# Designing a minibinder against an Rrf2 family regulator

A methionine sat in the middle of this site, on a helix that also presented an arginine, a lysine, a histidine and two valines. The target was an Rrf2 family transcriptional regulator from Gammaproteobacteria, and the binder was a helical miniprotein of 63 residues.

Target sequence: MRLTLHTDLALRVLIYLALIRPERATIQQIAETYGISRNHLMKVVHQLVTLGYVRSTRGAGGGIELARDPGNIRIGQLVSRVESDFRLVECFRPDNACVITPVCRLPGMLDEALTRFRETLDQYTLADLTRPRDQAGLKLHLRL

Starting binder: DPDFSPEKFERAEAEFEALVEAADNGDEDVSDDDVEEGFLLYLDYLQGDPAAYDEFMARFGSQ

The predicted pose of the binder on its target:
């Protein structure tokens, strides 16, 4: 199973913003840190603002920051809202061509596994990814 | 809402993408600071400020 690059970057953006609080970040700073295009990062941040995880401020010292406390950002909910296509197999696709789908048990089994995946991640918050004891190591690797 | 039509959202996105492209291609008229300011205006529009659209287009738009 593989999450999209978009979802991976959304998580990385939120980790970055949690690490630098209460400072704000520019799109250039985040793009340089992760080696991604500013256009791709724009699309990620657009969604995070729309979903209410990120807010922006104009002017001197402006940029983006978390709109919610890291302890209130559940990882399972975040991934589910950002990852619009949890297609594990053809059976989940709108254009499914599998001839045995009407009688196949696999979609039900995979749906149960996906539910457990989301439930497992929901035991954790963004704060659990950015605990004070972990921050020095994270900042070192991100050159913060 | 005419201030937040799909056409305006698509236009704002396209114009911001063009701004980033110009900066990435080394256009001397477009700085990294222009990209940052344009991005923040774009985000303000997304967050419900229609005046941010007008300001963005006036400063960075192709019209």
């Amino acid at each position: 199973m593989r999450l999209t690059l978009h979802t991976d970057l959304a998580l990385r953006v939120l980790i970055y913003l949690a690490l630098i609080r209460p400072e704000r970040a520019t799109i250039q700073q985040i793009a340089e840190t992760y080696g991604i295009s500013r256009n791709h990062l724009m699309k990620v941040v657009h969604q995070l603002v729309t979903l209410g995880y990120v807010r922006s401020t104009r002017g001197a010292g402006g940029g983006i920051e978390l709109a919610r406390d890291p302890g209130n950002i559940r990882i399972g909910q975040l991934v589910s809202r950002v990852e619009s296509d949890f297609r594990l197999v053809e059976c989940f696709r709108p254009d499914n061509a599998c001839v045995i789908t009407p009688v196949c048990r696999l979609p039900g089994m995979l749906d149960e596994a996906l539910t457990r995946f989301r439930e497992t991640l929901d035991q954790y918050t963004l704060a659990d990814l950015t605990r004070p004891r972990d921050q020095a190591g994270l900042k070192l690797h991100l050159r913060l | 809402d005419p201030d937040f039509s799909p056409e305006k959202f698509e236009r704002a996105e396209a114009e911001f993408e063009a701004l980033v492209e110009a900066a990435d291609n080394g256009d001397e008229d477009v700085s990294d600071d222009d990209v940052e300011e344009g991005f923040l205006l774009y985000l303000d529009y997304l967050q419900g400020d229609p005046a941010a659209y007008d300001e963005f287009m006036a400063r960075f738009g192709s019209q």

All structures and outcomes here were computed rather than measured, so real binding may differ. Each variant made two substitutions in the running best binder, and they were carried forward only if the prediction improved.

## Around target Met42 and Arg58

The first variant combined p.Pro6Glu and p.Phe16Leu in helix 1. Binder Pro6 had no consistent target contact, while binder Phe16 rested on target Met42. Following these substitutions, the complex was predicted to be much more stable, and this became the running best. Binder Leu16 still met the methionine, now joined by binder Val20. The smaller leucine may have let the helix settle closer, although neither substitution was tested alone.

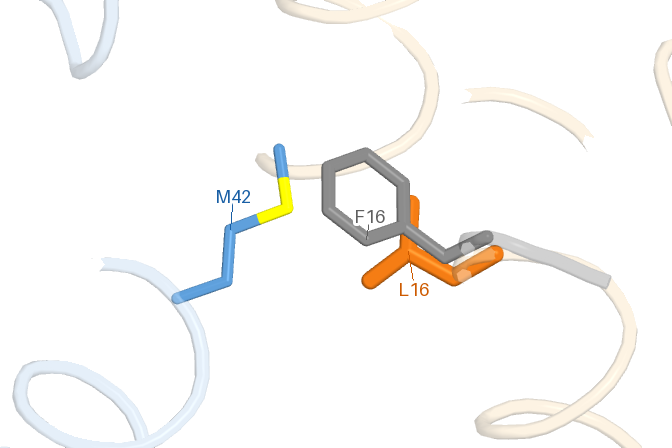
The p.Phe16Leu substitution beside target Met42, with the old side chain gray, the new one orange and the target blue. Only one of the repeated predictions is pictured each time, with dashes for its possible hydrogen bonds; the description keeps to bonds found in a majority of the models.

Next came p.Leu40Asn and p.Leu41Met in helix 2. Both leucines had touched target Arg58, and binder Leu40 also reached target Gly63. The pair seemed to diminish predicted affinity. Both new side chains kept the arginine contact, but the glycine contact disappeared, suggesting that polar asparagine covered this backbone surface less well.

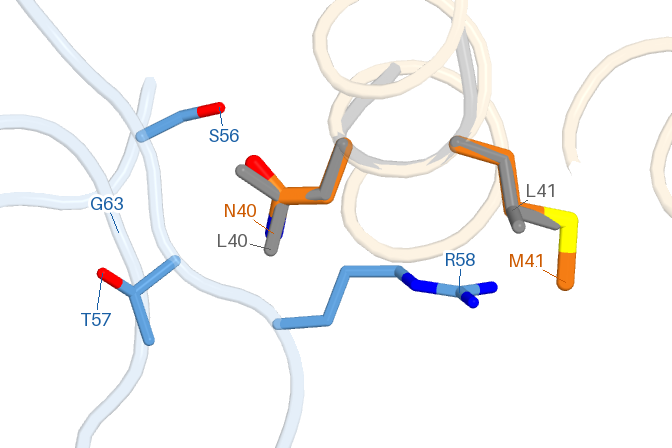
Binder p.Leu40Asn and p.Leu41Met with target Ser56, Thr57, Arg58 and Gly63.

Two acidic residues changed with p.Glu36Asp and p.Asp44Ser. Binder Glu36 had touched target Thr26 and Ile27 and hydrogen bonded to the backbone of target Ile27 and Gln28, while binder Asp44 formed a salt bridge with target Arg58. The modelled complex was likely tighter than with the running best, so both substitutions were kept. Binder Asp36 retained only the contact with target Thr26 and the bond to target Gln28, and binder Ser44 touched the arginine without a salt bridge. These thinner contacts did not explain the gain.

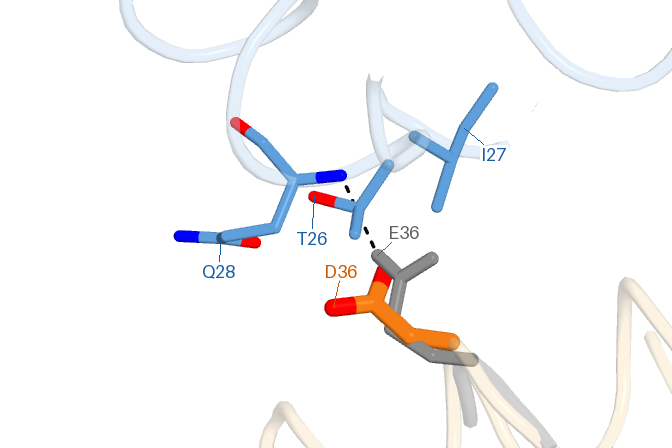
Binder p.Glu36Asp with target Thr26, Ile27 and Gln28.

## The binder's terminal loops

The substitutions p.Pro2Asp and p.Ser62Ala changed loop residues that had no regular partner on the target. Afterwards, the computed complex was about equally stable, and neither was kept. A salt bridge appeared between binder Glu37 and target Arg58, with no evident benefit.

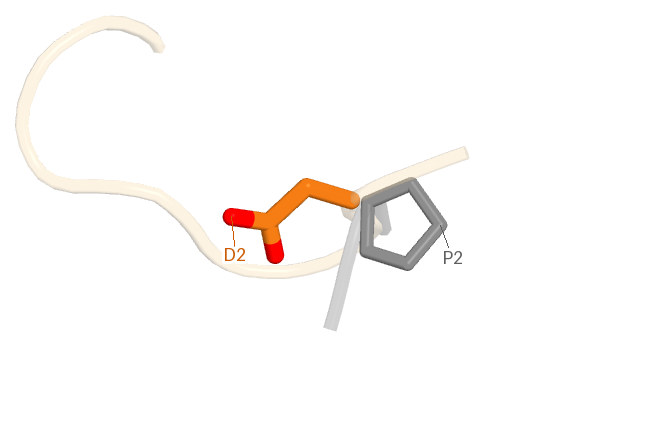
Binder p.Pro2Asp, with no target residue near enough to be drawn.

## The target helix from Arg38 to Val49

One variant paired p.Asp32Tyr with p.Leu46Ser. Binder Asp32 had touched target Gln28 and formed a salt bridge with target Arg38, while binder Leu46 lay against target His46 and Val49. The pair seemed to diminish predicted affinity sharply. The binder could no longer be placed reliably, perhaps because helix 2 had lost a charged anchor at one end and a nonpolar one at the other.

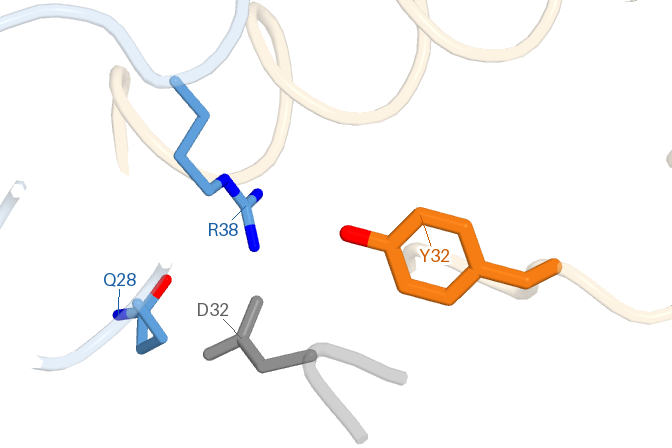
Binder p.Asp32Tyr, overlaid on the earlier design's pose, with target Gln28 and Arg38.

Another carried p.Ala23Arg and p.Gln47Asn. Binder Ala23 had grazed target Arg38, and binder Gln47 had touched target Val49 while hydrogen bonding to the backbone and side chain of target Ser56. The modelled complex was likely looser than with the running best. Binder Arg23 put a positive charge beside target Arg38, which lost its contact with binder Val35. Binder Asn47, one methylene shorter, lost the hydrogen bonds. Repulsion and lost reach could both have contributed.

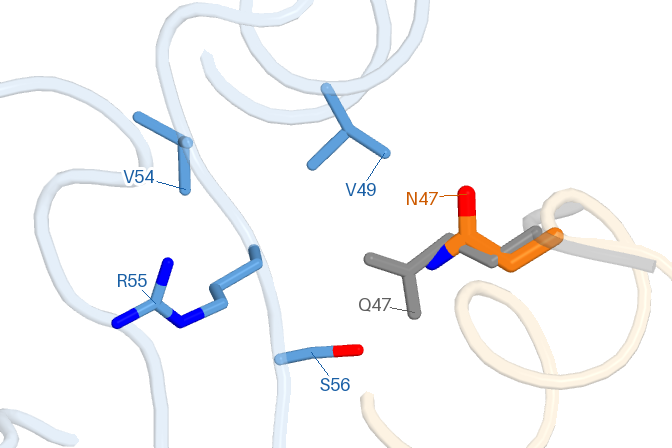
Binder p.Gln47Asn with target Val49, Val54, Arg55 and Ser56.

Before p.Val20Phe and p.Asp32Glu, binder Val20 touched target Met42, and binder Asp32 engaged target Gln28 and Arg38. Following the substitutions, the complex was predicted to be less stable. Binder Glu32 kept both partners, and binder Phe20 spread across target Ile27, Arg38, Asn39 and Met42. However, binder Asp36 lost its hydrogen bond and binder Tyr42 its packing against target His46, so the bulky ring may have shifted helix 2.

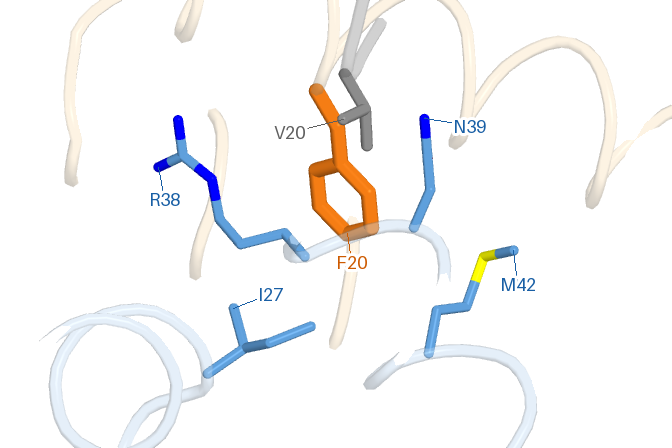
Binder p.Val20Phe with target Ile27, Arg38, Asn39 and Met42.

The middle of helix 2 received p.Phe39Tyr and p.Leu43Glu. Binder Phe39 had nestled among target Ile27, Met42 and Val45, and binder Leu43 against target Val49 and Ser56. Together they appeared to diminish computed affinity greatly. No trustworthy binding geometry emerged. Burying a hydroxyl or a carboxylate against mostly nonpolar surface is costly, which may have been the reason.

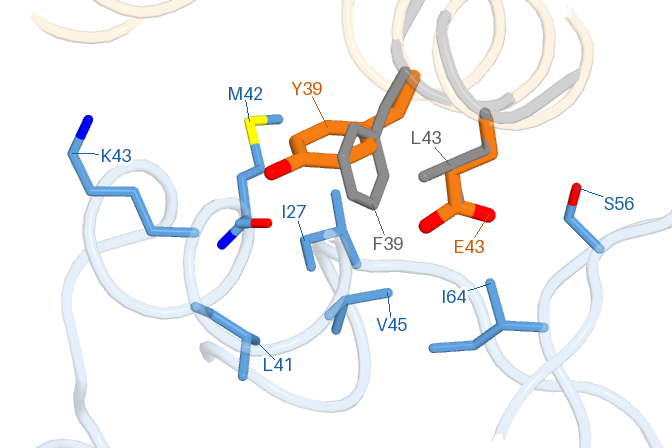
Binder p.Phe39Tyr and p.Leu43Glu, overlaid on the earlier design's pose, near target Ile27, Met42, Val45 and Ser56.

With p.Glu17Arg and p.Leu43Gln, the same leucine changed alongside a glutamate that had formed a salt bridge with target Lys43. The predicted complex was likely much looser than with the running best. Binder Arg17 merely brushed target Asn39. Binder Gln43 moved onto target His46, which lost its contacts with binder Tyr42, and binder Leu46 left target Val49. Charge reversal and a disturbed nonpolar patch were both plausible causes.

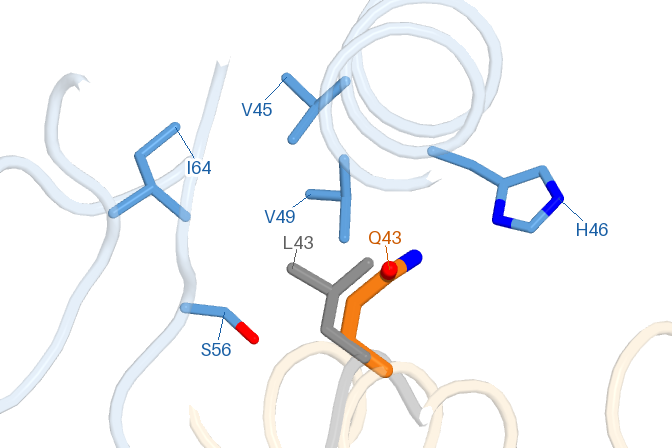
Binder p.Leu43Gln with target Val45, His46, Val49, Ser56 and Ile64.

The pair p.Ala23Tyr and p.Tyr42Gln replaced the alanine near target Arg38 and a tyrosine that had leaned on and hydrogen bonded to target His46. Following this change, the modelled complex was far less stable. Binder Gln42 made no lasting contact. Binder Tyr23 lay on the arginine, which lost its salt bridge to binder Asp32 and its contact with binder Val35. The new ring may have displaced these partners, while glutamine apparently could not hold the histidine.

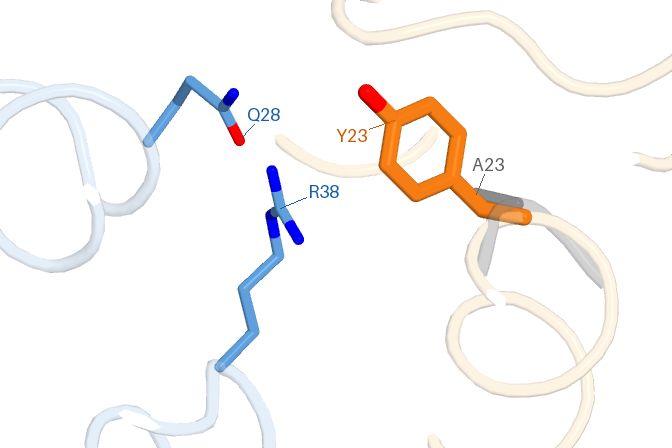
Binder p.Ala23Tyr with target Gln28 and Arg38.

Two leucines changed in p.Leu16Ala and p.Leu43Asn, the first having covered target Met42 and the second target Val49 and Ser56. The substitutions seemed to diminish predicted affinity severely. The binder's placement was too uncertain to read contacts from, but shrinking two hydrophobic side chains probably left too little nonpolar surface buried.

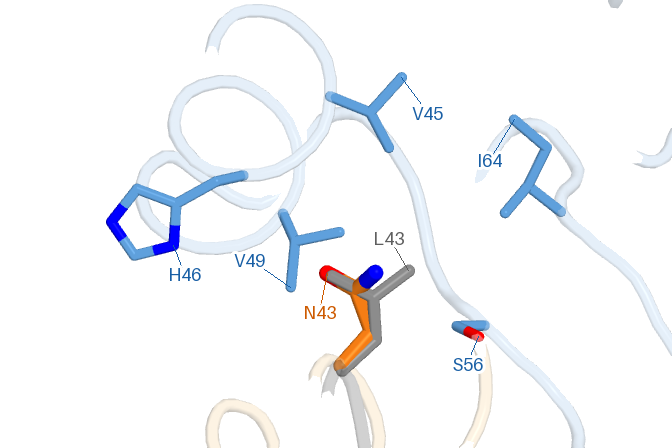
Binder p.Leu43Asn with target Val45, His46, Val49, Ser56 and Ile64.

## The target's strands and the Thr26 corner

Then came p.Ala23His and p.Ser44Asn, at positions that had skimmed target Arg38 and touched target Arg58, respectively. The computed complex was likely looser than with the running best. Binder His23 stayed peripheral, while binder Asn44 added hydrogen bonds to target Ser56 and a contact with target Thr57. Binder Leu46 lost target Val49, so the new polar contacts may have come at the expense of packing.

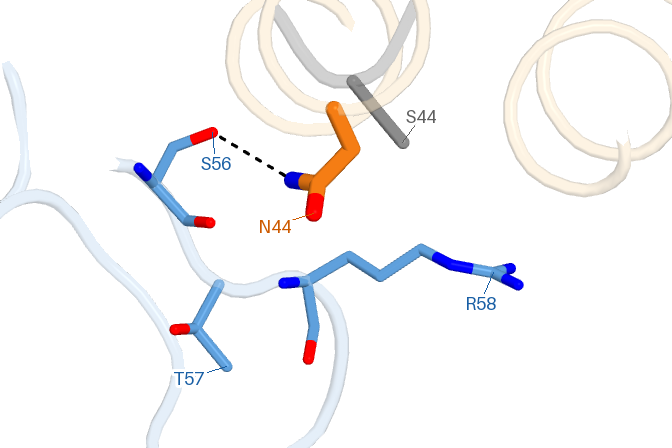
Binder p.Ser44Asn with target Ser56, Thr57 and Arg58.

A further variant combined p.Asp36Glu with p.Arg59Tyr. Binder Asp36 had engaged target Thr26 and Gln28, and binder Arg59, in helix 3, had sat near the like charge of target Arg58. Following the pair, the complex was expected to be less stable. Binder Glu36 regained its packing and backbone bond with target Ile27, and binder Tyr59 had no persistent contact. Those changes looked helpful and left the outcome unexplained.

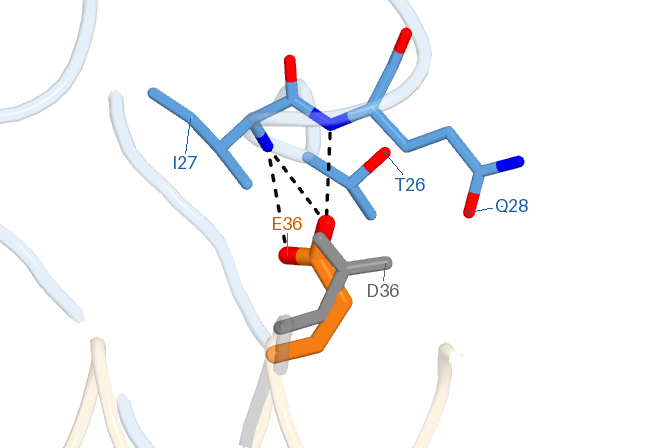
Binder p.Asp36Glu with target Thr26, Ile27 and Gln28.

Before p.Leu40Ala and p.Glu55Gln, the binder's leucine covered target Gly63 and its glutamate formed a salt bridge with target Arg58. The pair seemed to diminish modelled affinity substantially. Binder Ala40 only grazed the arginine, binder Gln55 offered it a neutral hydrogen bond, and binder Gln47 lost its bond to the side chain of target Ser56. Lost bulk and weaker charge pairing may both have mattered.

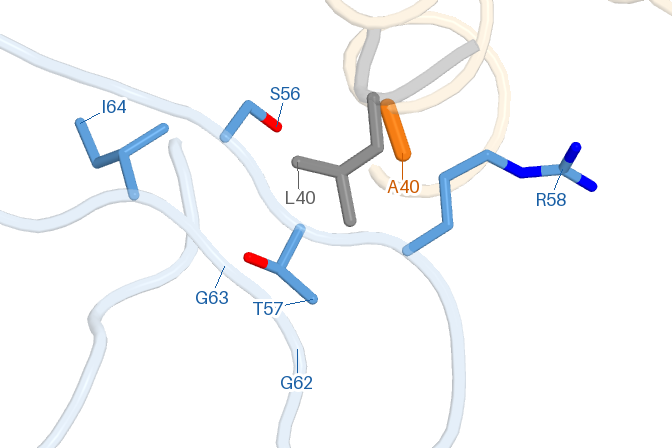
Binder p.Leu40Ala near target Ser56, Arg58 and Gly63.

The substitution p.Leu40Ala was also paired with p.Phe39Trp, changing the residue over target Gly63 and the ring among target Ile27, Met42 and Val45. The predicted complex was likely far looser than with the running best. Binder Trp39 reached target Leu41 instead of Val45, binder Val20 lost target Met42, and the alanine again missed the glycine. The indole may have fitted poorly, but its effect could not be separated from the alanine's.

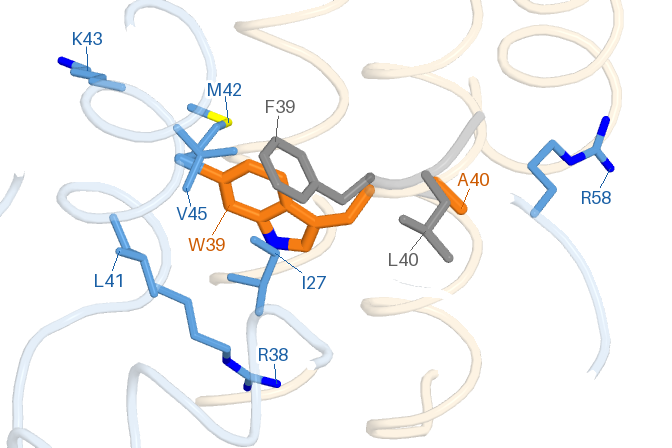
Binder p.Phe39Trp and p.Leu40Ala near target Ile27, Leu41, Met42, Val45 and Arg58.

In p.Asp36Glu with p.Leu41Trp, the aspartate facing target Thr26 and Gln28 changed along with a leucine resting on target Arg58. Afterwards, the computed complex was much less stable. Binder Glu36 again reached target Ile27 and binder Trp41 stayed on the arginine, while binder Asp32 lost target Gln28. The contacts gave no clear reason for so large a drop.

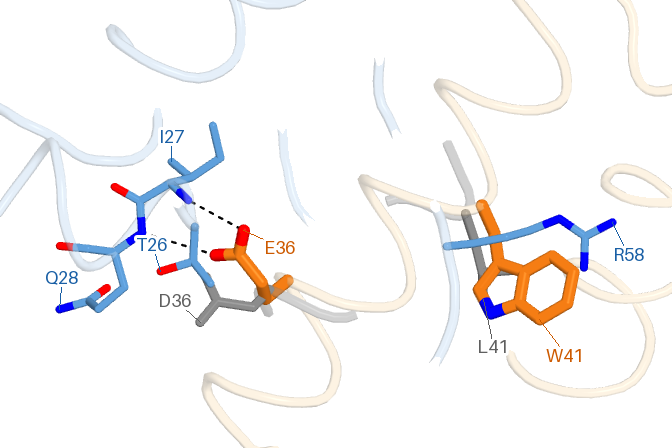
Binder p.Asp36Glu and p.Leu41Trp with target Thr26, Ile27, Gln28 and Arg58.

The pair p.Asp24Ala and p.Leu40Ile replaced a salt bridge partner of target Arg38 and the leucine over target Gly63. It appeared to diminish predicted affinity. Binder Ala24 lost contact, while binder Ile40 kept the glycine, touched target Arg58 and bonded through its backbone to target Ser56. These gains may have been outweighed by the missing salt bridge and by contacts lost at binder Leu46 and Gln47.

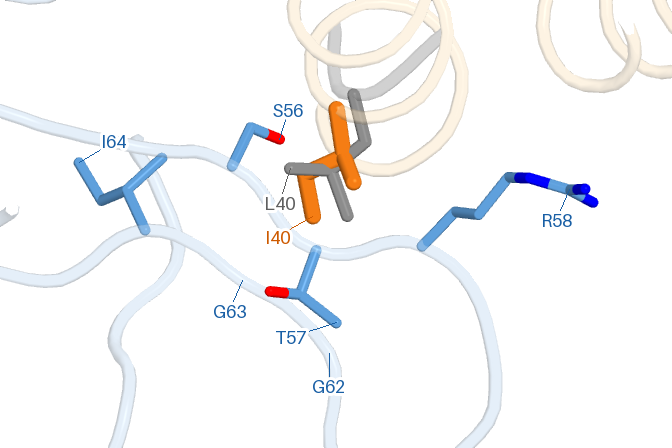
Binder p.Leu40Ile near target Ser56, Arg58 and Gly63.

With p.Ala23Val and p.Asp36Arg, the old residues had been brushing target Arg38 and engaging target Thr26 and Gln28, respectively. The modelled complex was likely looser than with the running best. Binder Val23 remained marginal, and binder Arg36 kept the threonine contact but lost the backbone hydrogen bond, probably because an arginine side chain cannot accept one as a carboxylate does.

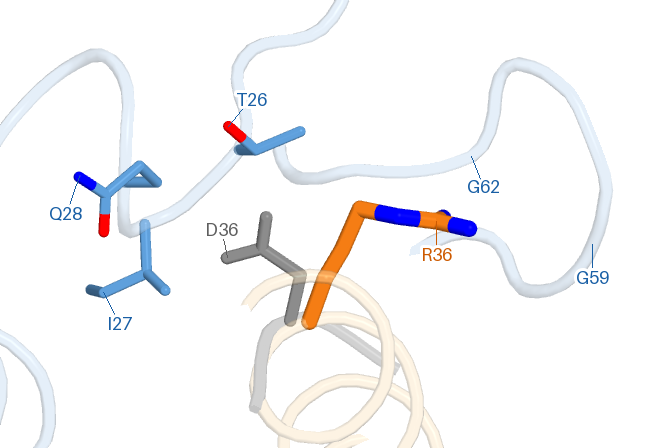
Binder p.Asp36Arg with target Thr26, Ile27, Gln28, Gly59 and Gly62.

## Target Lys43 and Arg38

The substitutions p.Glu13Pro and p.Val35Ile replaced a salt bridge partner of target Lys43 and a valine lying against target Arg38. Following them, the complex was predicted to be far less stable. Binder Pro13 had no regular contact, and binder Ile35 scarcely met the arginine. Binder Val20, Tyr42 and Leu46 also lost interactions, consistent with proline distorting helix 1 and shifting the interface, though its effect was not isolated.

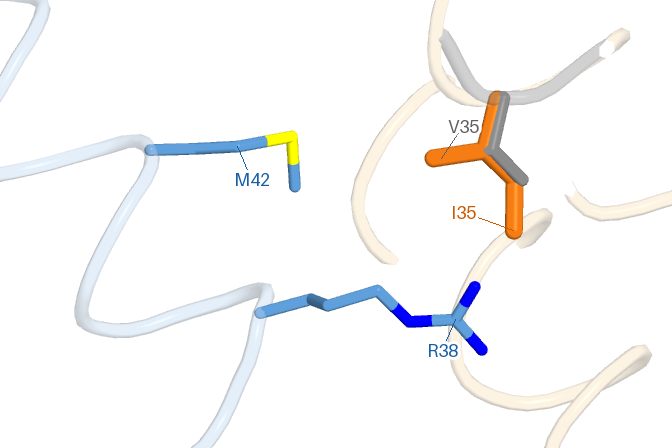
Binder p.Val35Ile with target Arg38 and Met42.

## The interface as a whole

The overall best was the third variant, carrying p.Pro6Glu, p.Phe16Leu, p.Glu36Asp and p.Asp44Ser. It was predicted to bind far better than the starting design, and its interface was modelled with confidence.

Final binder: DPDFSEEKFERAEAELEALVEAADNGDEDVSDDDVDEGFLLYLSYLQGDPAAYDEFMARFGSQ

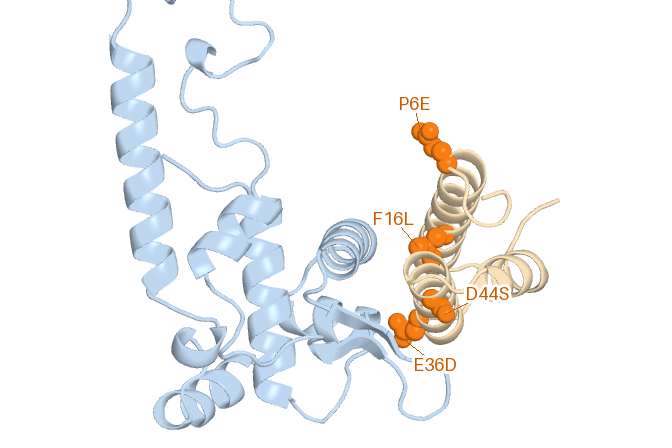
The final complex, with the target pale blue, the binder pale orange and side chains that differ from the start as orange spheres.

Because substitutions came in pairs, preferences at single positions remained inferences. The predictions favored a nonpolar center of moderate bulk: binder Leu16 and Val20 on target Met42, binder Phe39 among target Ile27, Met42 and Val45, binder Leu43 and Leu46 on target Val49, and binder Leu40 over target Gly63.

Around that center, they favored acids facing the target's basic residues: binder Glu13 and Glu17 for target Lys43, binder Asp24 and Asp32 for target Arg38, and binder Glu55 for target Arg58. Binder Tyr42 and Gln47 had the reach to hydrogen bond with target His46 and Ser56, while short side chains were preferred at binder Ala23, Asp36 and Ser44.

The predictions argued against polar residues at binder position 43, larger rings at 20 and 39, replacing the leucine at 40, proline within helix 1, and new positive charge beside target Arg38 or Lys43. They favored preserving the central fit over collecting extra contacts.